Designing a nanobody against a VapC family toxin

The target is a VapC family toxin of a type II toxin-antitoxin system from Pseudomonadota: MIVLDTHALLWWVNGDSQLSQSALETIEHELLADDGEILISAISAWEIALLVEKERLTLSMAIDDWLDTVEEIEGVRIVAVDAATAVESTRLPESSTKTRQIG

The starting binder is a nanobody (VHH) of 119 residues: QVQLQESGGGLVQAGGSLRLSCAASGITFNNVYMAWYRQTPGKQRERIAIISHRGYTHYVDSVKGRFTISRDDAKNTMYLQMNSLIPEDTAVYYCNLIRLNIPNLPIFWGRGTQVTVSS

In silico complex, binder last:
Amino acid sequence: MIVLDTHALLWWVNGDSQLSQSALETIEHELLADDGEILISAISAWEIALLVEKERLTLSMAIDDWLDTVEEIEGVRIVAVDAATAVESTRLPESSTKTRQIG
Amino acid sequence: QVQLQESGGGLVQAGGSLRLSCAASGITFNNVYMAWYRQTPGKQRERIAIISHRGYTHYVDSVKGRFTISRDDAKNTMYLQMNSLIPEDTAVYYCNLIRLNIPNLPIFWGRGTQVTVSS
Repeated sequence: MIVLDTHALLWWVNGDSQLSQSALETIEHELLADDGEILISAISAWEIALLVEKERLTLSMAIDDWLDTVEEIEGVRIVAVDAATAVESTRLPESSTKTRQIG
Repeated sequence: QVQLQESGGGLVQAGGSLRLSCAASGITFNNVYMAWYRQTPGKQRERIAIISHRGYTHYVDSVKGRFTISRDDAKNTMYLQMNSLIPEDTAVYYCNLIRLNIPNLPIFWGRGTQVTVSS
């Protein structure tokens, strides 16, 4: 099981040489393995959607359809991590209030 | 529009050989992974062989040493050479293409070709 960040996903899908040979081999091992898993965080999916909105990335279909098709690749999953919970667990809370909701 | 057309399936005696082909139209072979899947009735499709855009290959243990995946990028065609066939190889074989190009739809499937190995 591996997790791709946004850069790794984009470099892999584009065949970009900035993806190291060892990273490519790790991705391909998971892709080909019977029990392999390649996880893409919802944050990375959001970042790609942002690039499309800003016309920094062009797709031949709607972003939602493109993401659904990526998840059809065997062993690839987009994981809905509770981004607010995950981010807050790595940050020191500010002391101005303890009543702030975390969604 | 991308289309994948499998050929070379059929009936073969155990111990025999077949060569499957998958011809692609509407696409050129750059930055694509290609794979062969097979499915028996009542089971999920399984990946049996994959080839990367750089020519790296991987096989599941049940076919390793008997099956060989290859690609001819000039002809936009992938192959599966199937040797030493056994009745357990009987299945519908599917061509699969994963396009490594963000602007396009990343995954395509062929319609499948039946392979039947008689004992």

The site is largely helical and mixes hydrophobic patches with acidic side chains. At the start, the binder's CDR1 and CDR2 loops meet the helix carrying target Glu28, Leu31 and Leu32, while its framework reaches target Glu74. CDR3 spreads over target Leu10, Val13, Leu57, Trp66, Thr69 and Ile73. Numbering is sequential along each chain and follows no antibody scheme.

All structures and binding effects here are computed, not measured. Each candidate is made from, and compared with, the best design so far, called the parent.

1. The candidate p.Tyr33Arg + p.Ile107Val ranks lower than the starting design. In the parent, CDR1 Tyr33 hydrogen-bonds to target Trp12 and Glu28, and CDR3 Ile107 rests against target Thr69, Glu72 and Ile73. The candidate has no reliable pose, so its new contacts are unknown and neither mutation can be blamed alone.

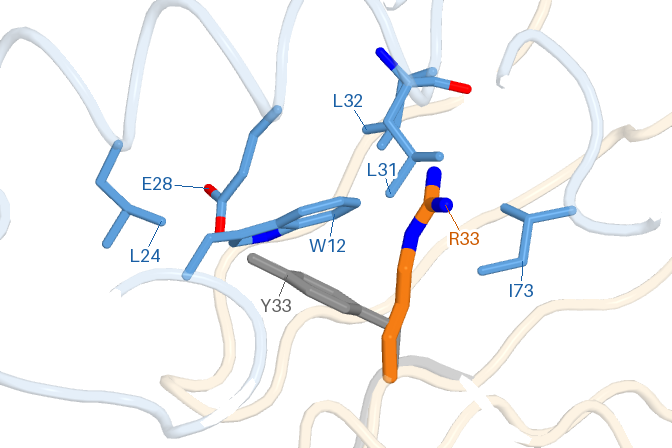
The mutation p.Tyr33Arg is overlaid on the parent's pose near target Trp12, Glu28 and Leu31, with the old side chain gray, the new one orange and target residues blue. Each close-up shows one of several predicted models, with close polar atoms joined by dashes; a bond that most other predictions lack is treated as absent in the text.

2. In CDR2, p.Arg54Ala + p.His58Ile is predicted to diminish binding. Binder Arg54 only grazes target Gln21 and Leu24, while binder His58 leans on target Leu32. Isoleucine would seem a reasonable neighbour for leucine, but the candidate cannot be placed with confidence, and the old contacts do not explain why.

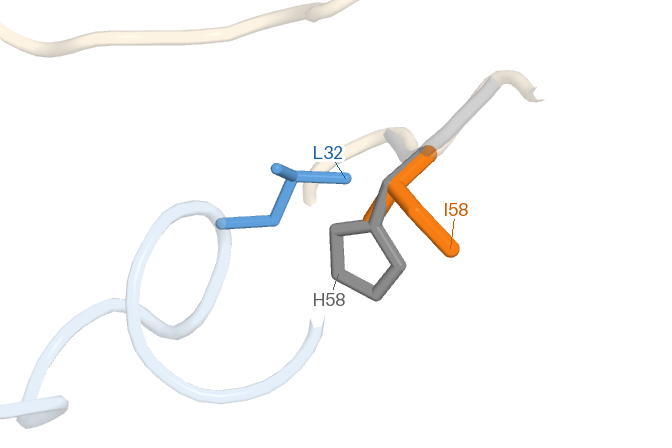
The mutation p.His58Ile is overlaid on the parent's pose beside target Leu32.

3. With p.Tyr33Arg + p.His58Val, the candidate ranks far higher and becomes the parent. Binder Arg33 trades the tyrosine's hydrogen bonds for a salt bridge to target Glu28, and binder Val58 touches target Glu28 and His29 as well as Leu32. Binder Tyr37, Arg47 and Ser52 gain packing, while binder Ile102 loses contact with target Val13. Charge pairing and a compact hydrophobic side chain plausibly suit this helix. Since Arg33 also appears in candidate 1, it does not guarantee a gain.

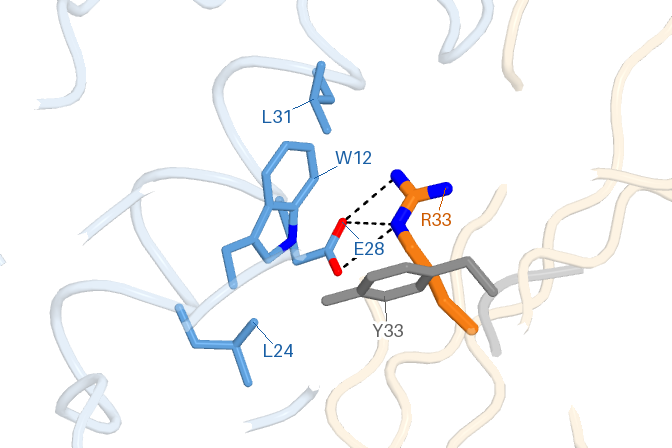
The mutation p.Tyr33Arg is shown with target Trp12, Leu24, Glu28 and Leu31.

4. The pair p.His53Pro + p.Tyr56Val ranks far lower. In the parent's CDR2, His53 contacts target Gly15 and Leu24, and Tyr56 lies along target Glu25, Glu28 and His29, hydrogen-bonding to the last. No dependable pose emerges. Proline may distort the loop, and valine lacks the ring's reach.

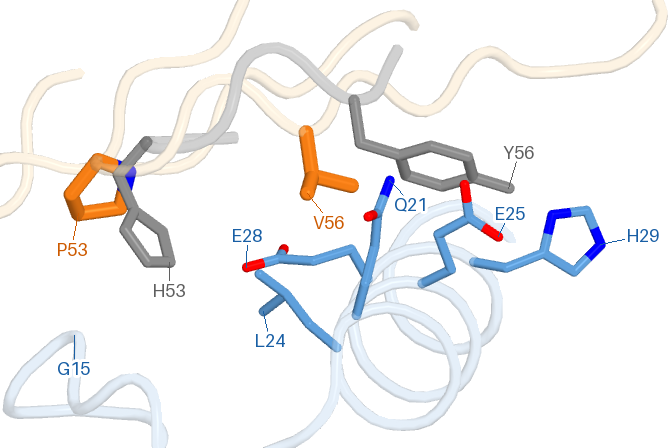
The mutations p.His53Pro + p.Tyr56Val appear with target Gly15, Leu24, Glu25, Glu28 and His29.

5. A large drop in predicted binding follows p.Arg54Val + p.Leu105Ala. In this parent, binder Arg54 hydrogen-bonds to target Gln21 and the backbone of target Asp16 and Leu19. CDR3 Leu105 nestles against target Val13, Thr69 and Val70. The new pose is uncertain, but a valine side chain cannot make those bonds, and alanine offers little hydrophobic surface.

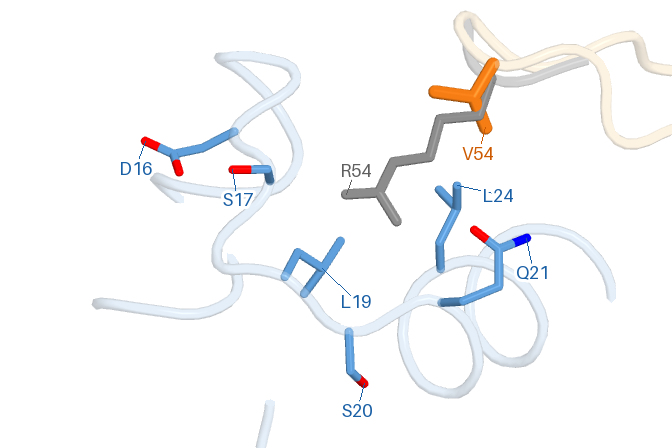
The mutation p.Arg54Val is overlaid on the parent's pose near target Asp16, Leu19 and Gln21.

6. The candidate p.His53Ile + p.Arg54Gln ranks far below the parent. These CDR2 neighbours face target Gly15, Asp16, Leu19, Gln21 and Leu24, and their replacements cannot be located reliably. Glutamine is polar but shorter than arginine and uncharged, so it may not sustain the bonds to the target backbone.

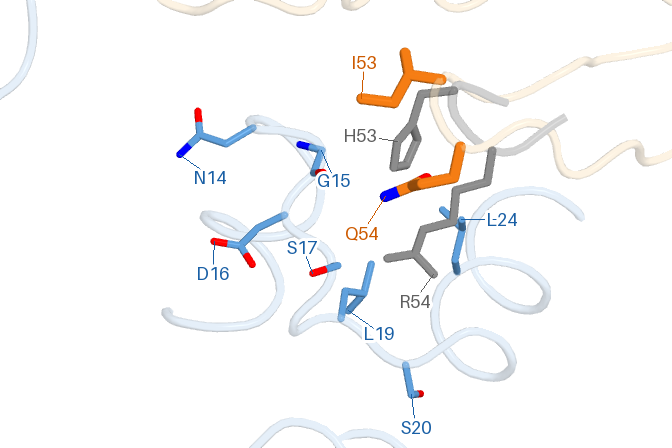
The mutations p.His53Ile + p.Arg54Gln are drawn with target Gly15, Asp16, Leu19 and Leu24.

7. Introducing p.Val58Thr + p.Ile98Thr is predicted to diminish binding sharply. Binder Val58 sits against target Glu28, His29 and Leu32, and CDR3 Ile98 against target Ile73. No trustworthy complex results. Each threonine would bring a hydroxyl to a nonpolar contact, where burying it without a partner could be costly.

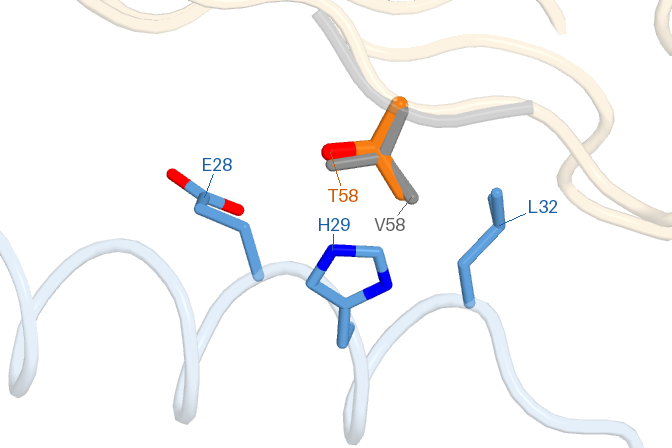
The mutation p.Val58Thr is overlaid on the parent's pose near target Glu28, His29 and Leu32.

8. With p.Tyr56Gly + p.Asn104Pro, the candidate ranks much lower. Glycine removes the binder ring that covers target Glu25, Glu28 and His29. CDR3 Asn104 only brushes target Ser60, Met61 and Thr69, although proline there could reshape the loop. Without a credible pose, either explanation remains possible.

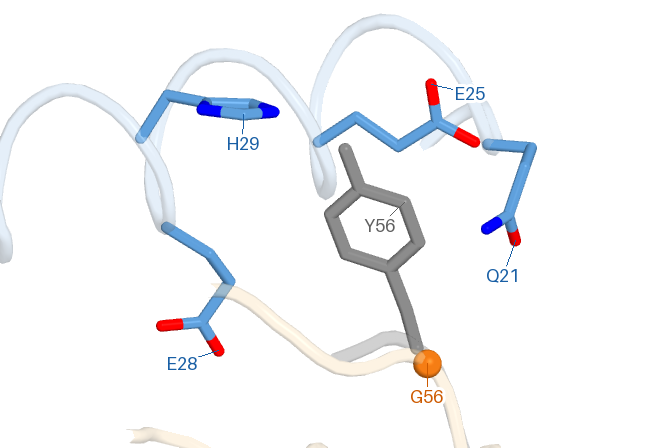
The mutation p.Tyr56Gly is overlaid on the parent's pose near target Glu25, Glu28 and His29.

9. The pair p.His53Gln + p.Tyr59Val is predicted to boost binding and is carried forward. In CDR2, Gln53 touches target Gly15 and Leu24 more lightly than histidine does, and position 59 stays at the fringe of target Leu32. Binder Ser52 gains contact with target Leu24, but binder Tyr56 loses its hold on target His29, and binder Tyr37 its packing against target Glu74. These shifts do not readily explain the improvement.

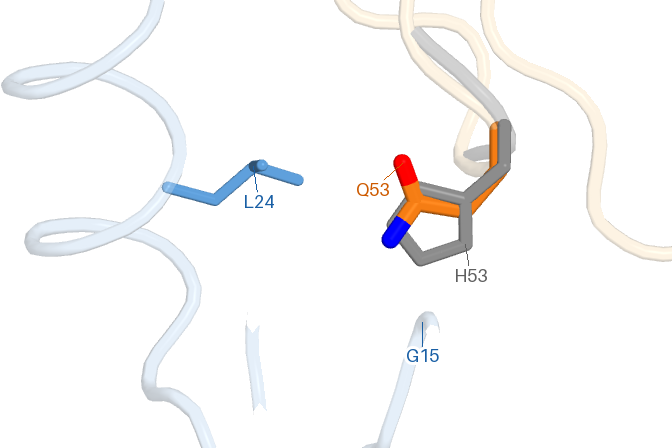
The mutation p.His53Gln is shown beside target Gly15 and Leu24.

10. The candidate p.Val58Trp + p.Leu100Trp ranks far lower than the new parent. Binder Val58 fits against target His29 and Leu32, and CDR3 Leu100 against target Val13, Asn14 and Gly15. The candidate finds no convincing placement, perhaps because tryptophan is too bulky for one or both spaces.

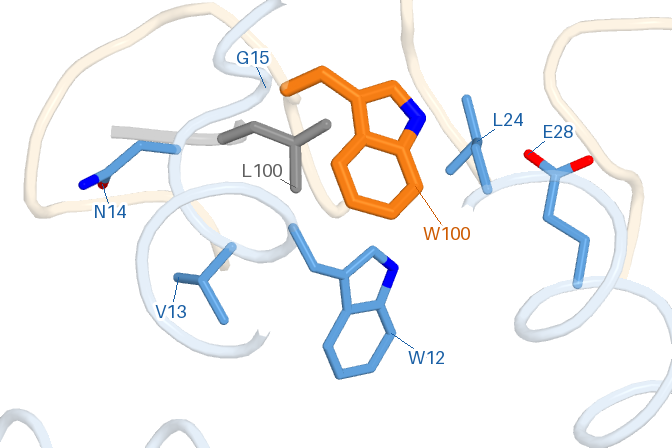
The mutation p.Leu100Trp appears with target Trp12, Val13, Asn14 and Gly15.

11. Predicted binding diminishes greatly with p.Tyr56Val + p.Ile102Val. Binder Tyr56 lies over target Glu25 and Glu28. CDR3 Ile102 contacts target Leu10, Asn14 and Leu57, while its backbone hydrogen-bonds to target Asn14 and Trp66. The new contacts are unresolved, but both side chains shrink and may leave gaps.

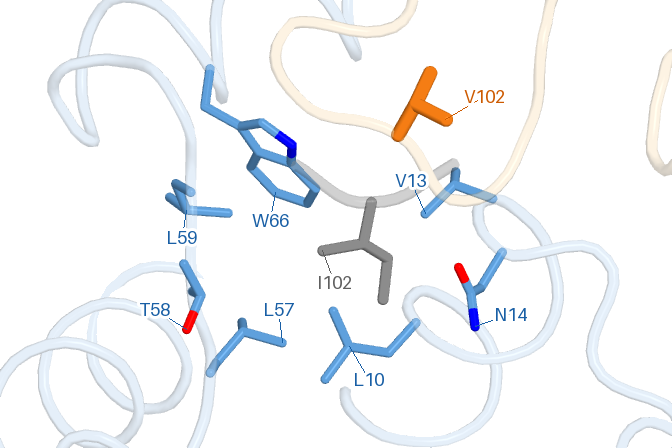
The mutation p.Ile102Val is overlaid on the parent's pose near target Leu10, Asn14, Leu57 and Trp66.

12. Combining p.Tyr56Ser + p.Asn104Pro gives a candidate that ranks far lower. Binder Asn104 now hydrogen-bonds to target Ser60, which a proline side chain cannot do. Serine at binder position 56 keeps a hydroxyl but lacks the ring that meets target Glu25 and Glu28. Either loss could matter, and the pose is too uncertain to tell.

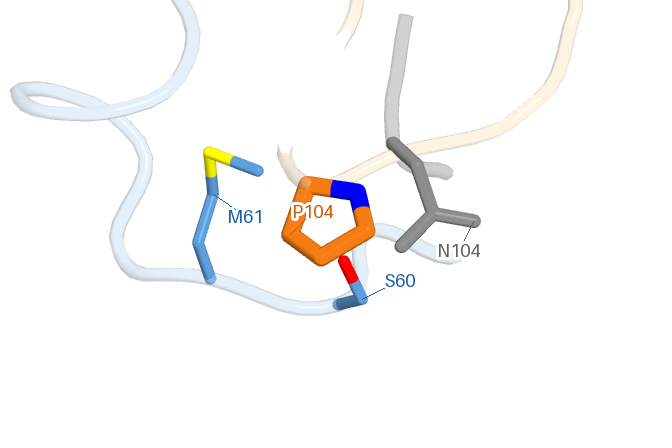
The mutation p.Asn104Pro is overlaid on the parent's pose beside target Ser60 and Met61.

13. In CDR3, p.Ile102Val + p.Ile107Val is predicted to diminish binding severely. Each mutation removes just one carbon, the first beside target Leu10 and Leu57 and the second beside target Glu72, yet no reliable pose remains. Together with candidate 11, this suggests that binder position 102 needs isoleucine's full reach, though neither candidate isolates it.

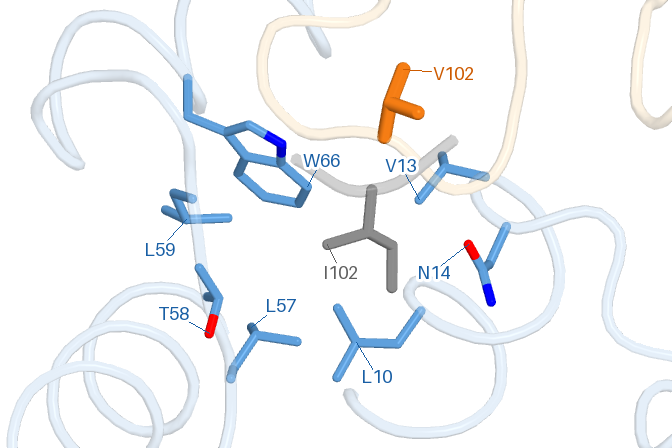
The mutation p.Ile102Val is overlaid on the parent's pose among target Leu10, Val13, Leu57 and Leu59.

14. The candidate p.Pro106Ser + p.Ile107Val ranks far higher and becomes the parent. Binder Pro106 has no steady target contact, and Ser106 only skims target Thr69. Binder Val107 keeps the contact with target Glu72. In the framework, Arg47 leaves target Glu74 and bonds to the backbone of target Ala33 and Gly36, while Tyr37 exchanges its hydrogen bond to target Glu74 for packing. Removing proline may let CDR3 and the framework settle differently. Val107 also occurs in candidates 1 and 13, so the accompanying changes appear to matter.

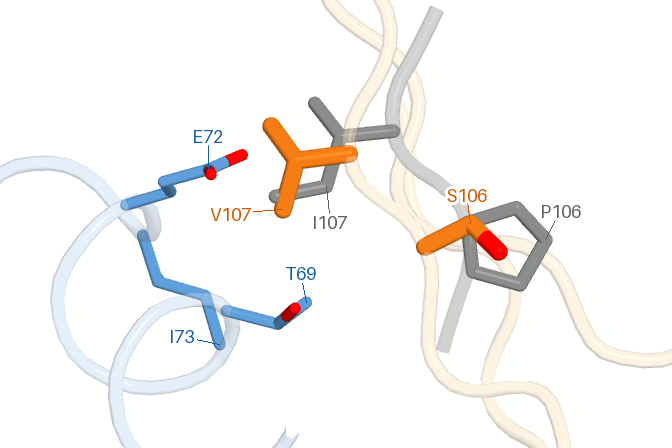
The mutations p.Pro106Ser + p.Ile107Val are shown with target Thr69, Glu72 and Ile73.

15. With p.Val59His + p.Ile98Phe, the candidate ranks much lower. Binder Phe98 reaches target Thr69 and Glu72 in addition to Ile73, while binder His59 loses the faint contact with target Leu32. Binder Arg47 returns from target Ala33 and Gly36 to the Glu74 backbone, and binder Tyr37 loses its packing there. The larger ring may displace the framework, so a wider local contact need not help the whole interface.

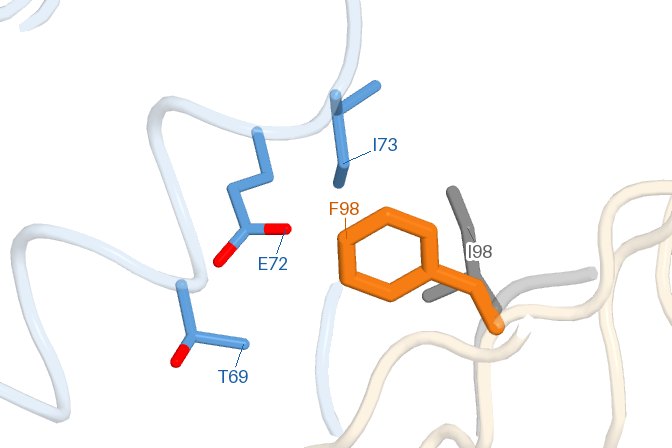
The mutation p.Ile98Phe is drawn with target Thr69, Glu72 and Ile73.

16. The pair p.Asn101Thr + p.Ile102Arg is predicted to diminish binding steeply. In the parent, CDR3 Asn101 pairs backbone to backbone with target Val13, and Ile102 sits against target Leu10 and Leu57. The candidate cannot be positioned reliably. A charge among those leucines is a plausible cause, although branched threonine could also disturb the backbone pairing.

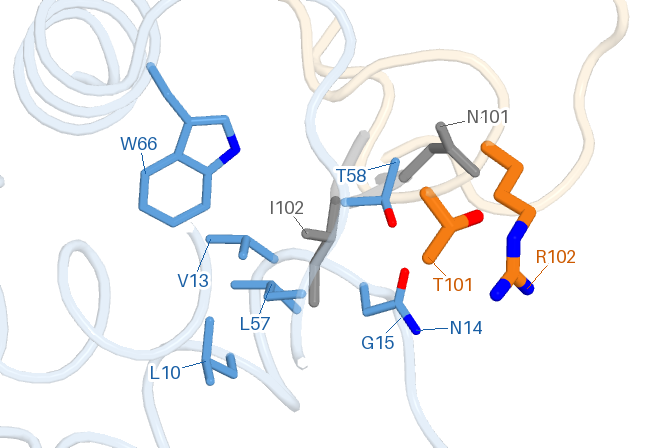
The mutations p.Asn101Thr + p.Ile102Arg are overlaid on the parent's pose near target Leu10, Val13 and Leu57.

17. A far lower rank follows p.Arg33Leu + p.Asn104Gln. Binder Leu33 loses the salt bridge to target Glu28 and merely grazes target Leu31 and Ile73. Binder Gln104 stays near target Ser60 but loses the hydrogen bond. Binder Arg47 again shifts to target Glu74, and binder Ile50 leaves target Glu28. New hydrogen bonds from binder Asn31 and Tyr37 apparently do not compensate.

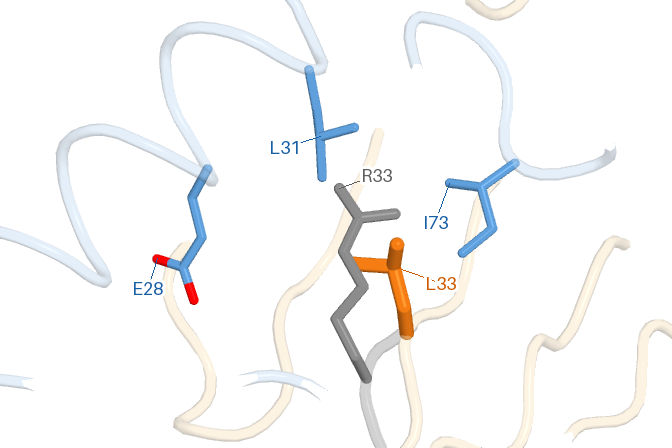
The mutation p.Arg33Leu appears with target Glu28, Leu31 and Ile73.

18. The candidate p.Ser52Glu + p.Tyr56Phe ranks about level with the parent, which is retained. Binder Glu52 presses against target Leu24 and Glu28, which serine hardly reaches. Binder Phe56 still covers target Glu25, Glu28 and His29, but lacks the hydrogen bond that this parent's tyrosine makes to His29. The ring therefore seems more important than its hydroxyl, unless the two mutations offset each other.

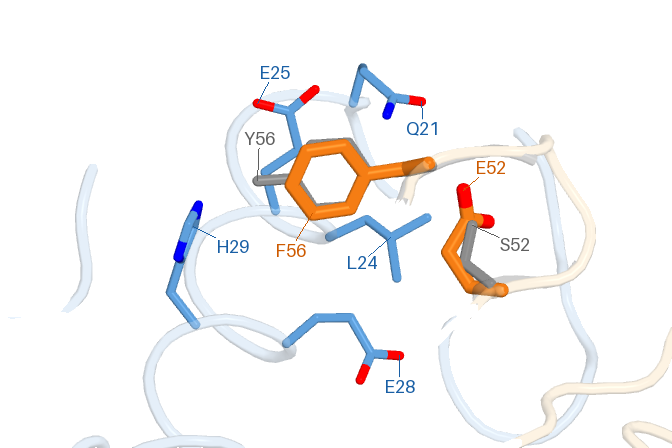
The mutations p.Ser52Glu + p.Tyr56Phe are shown with target Leu24, Glu25, Glu28 and His29.

The best design overall is candidate 14, which ranks far higher than the start and has a confidently predicted interface. It carries p.Tyr33Arg + p.His53Gln + p.His58Val + p.Tyr59Val + p.Pro106Ser + p.Ile107Val, accumulated in candidates 3, 9 and 14.

Its sequence is: QVQLQESGGGLVQAGGSLRLSCAASGITFNNVRMAWYRQTPGKQRERIAIISQRGYTVVVDSVKGRFTISRDDAKNTMYLQMNSLIPEDTAVYYCNLIRLNIPNLSVFWGRGTQVTVSS

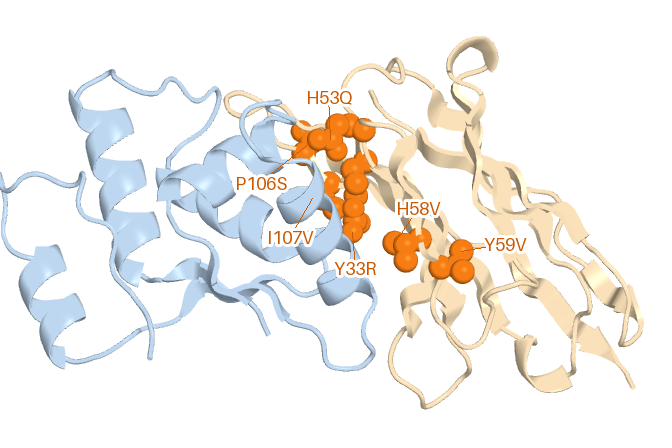
The whole final complex is shown with the target pale blue, the binder pale orange and the side chains that differ from the start as orange spheres.

Because every candidate changes two residues, preferences at single positions are inferences. Along the target helix from Leu24 to Leu32, the predictions favor a binder with arginine at 33 to pair with target Glu28, an aromatic ring at 56 and compact, nonpolar valine at 58, supported by Ile50. They also favor keeping binder Arg54, whose long side chain reaches the backbone of target Asp16 and Leu19.

In CDR3, the predictions favor aliphatic side chains of the existing sizes at Ile98, Leu100, Ile102 and Leu105. Hydrogen bonds from the backbone of binder residues 101 to 103, and from Asn104, tie the loop to target Val13, Asn14, Ser60 and Trp66. Binder Ser106 with Val107, and Gln53 with Val59, are favored as pairs despite their modest contacts. The framework also contributes in the final model, where Tyr37 rests on target Glu74, Arg45 forms a salt bridge with it, and Arg47 bonds to the backbone of target Leu31, Ala33 and Gly36.

In the combinations tried, the predictions disfavor binders that lose Arg54, put leucine at 33, remove the ring at 56, shorten 102 or 105, or place proline at 53 or 104. They likewise argue against bulky aromatics at 58, 98 and 100, and against hydroxyls at 58 and 98 or a charge at 102, where the target offers mainly hydrophobic surface.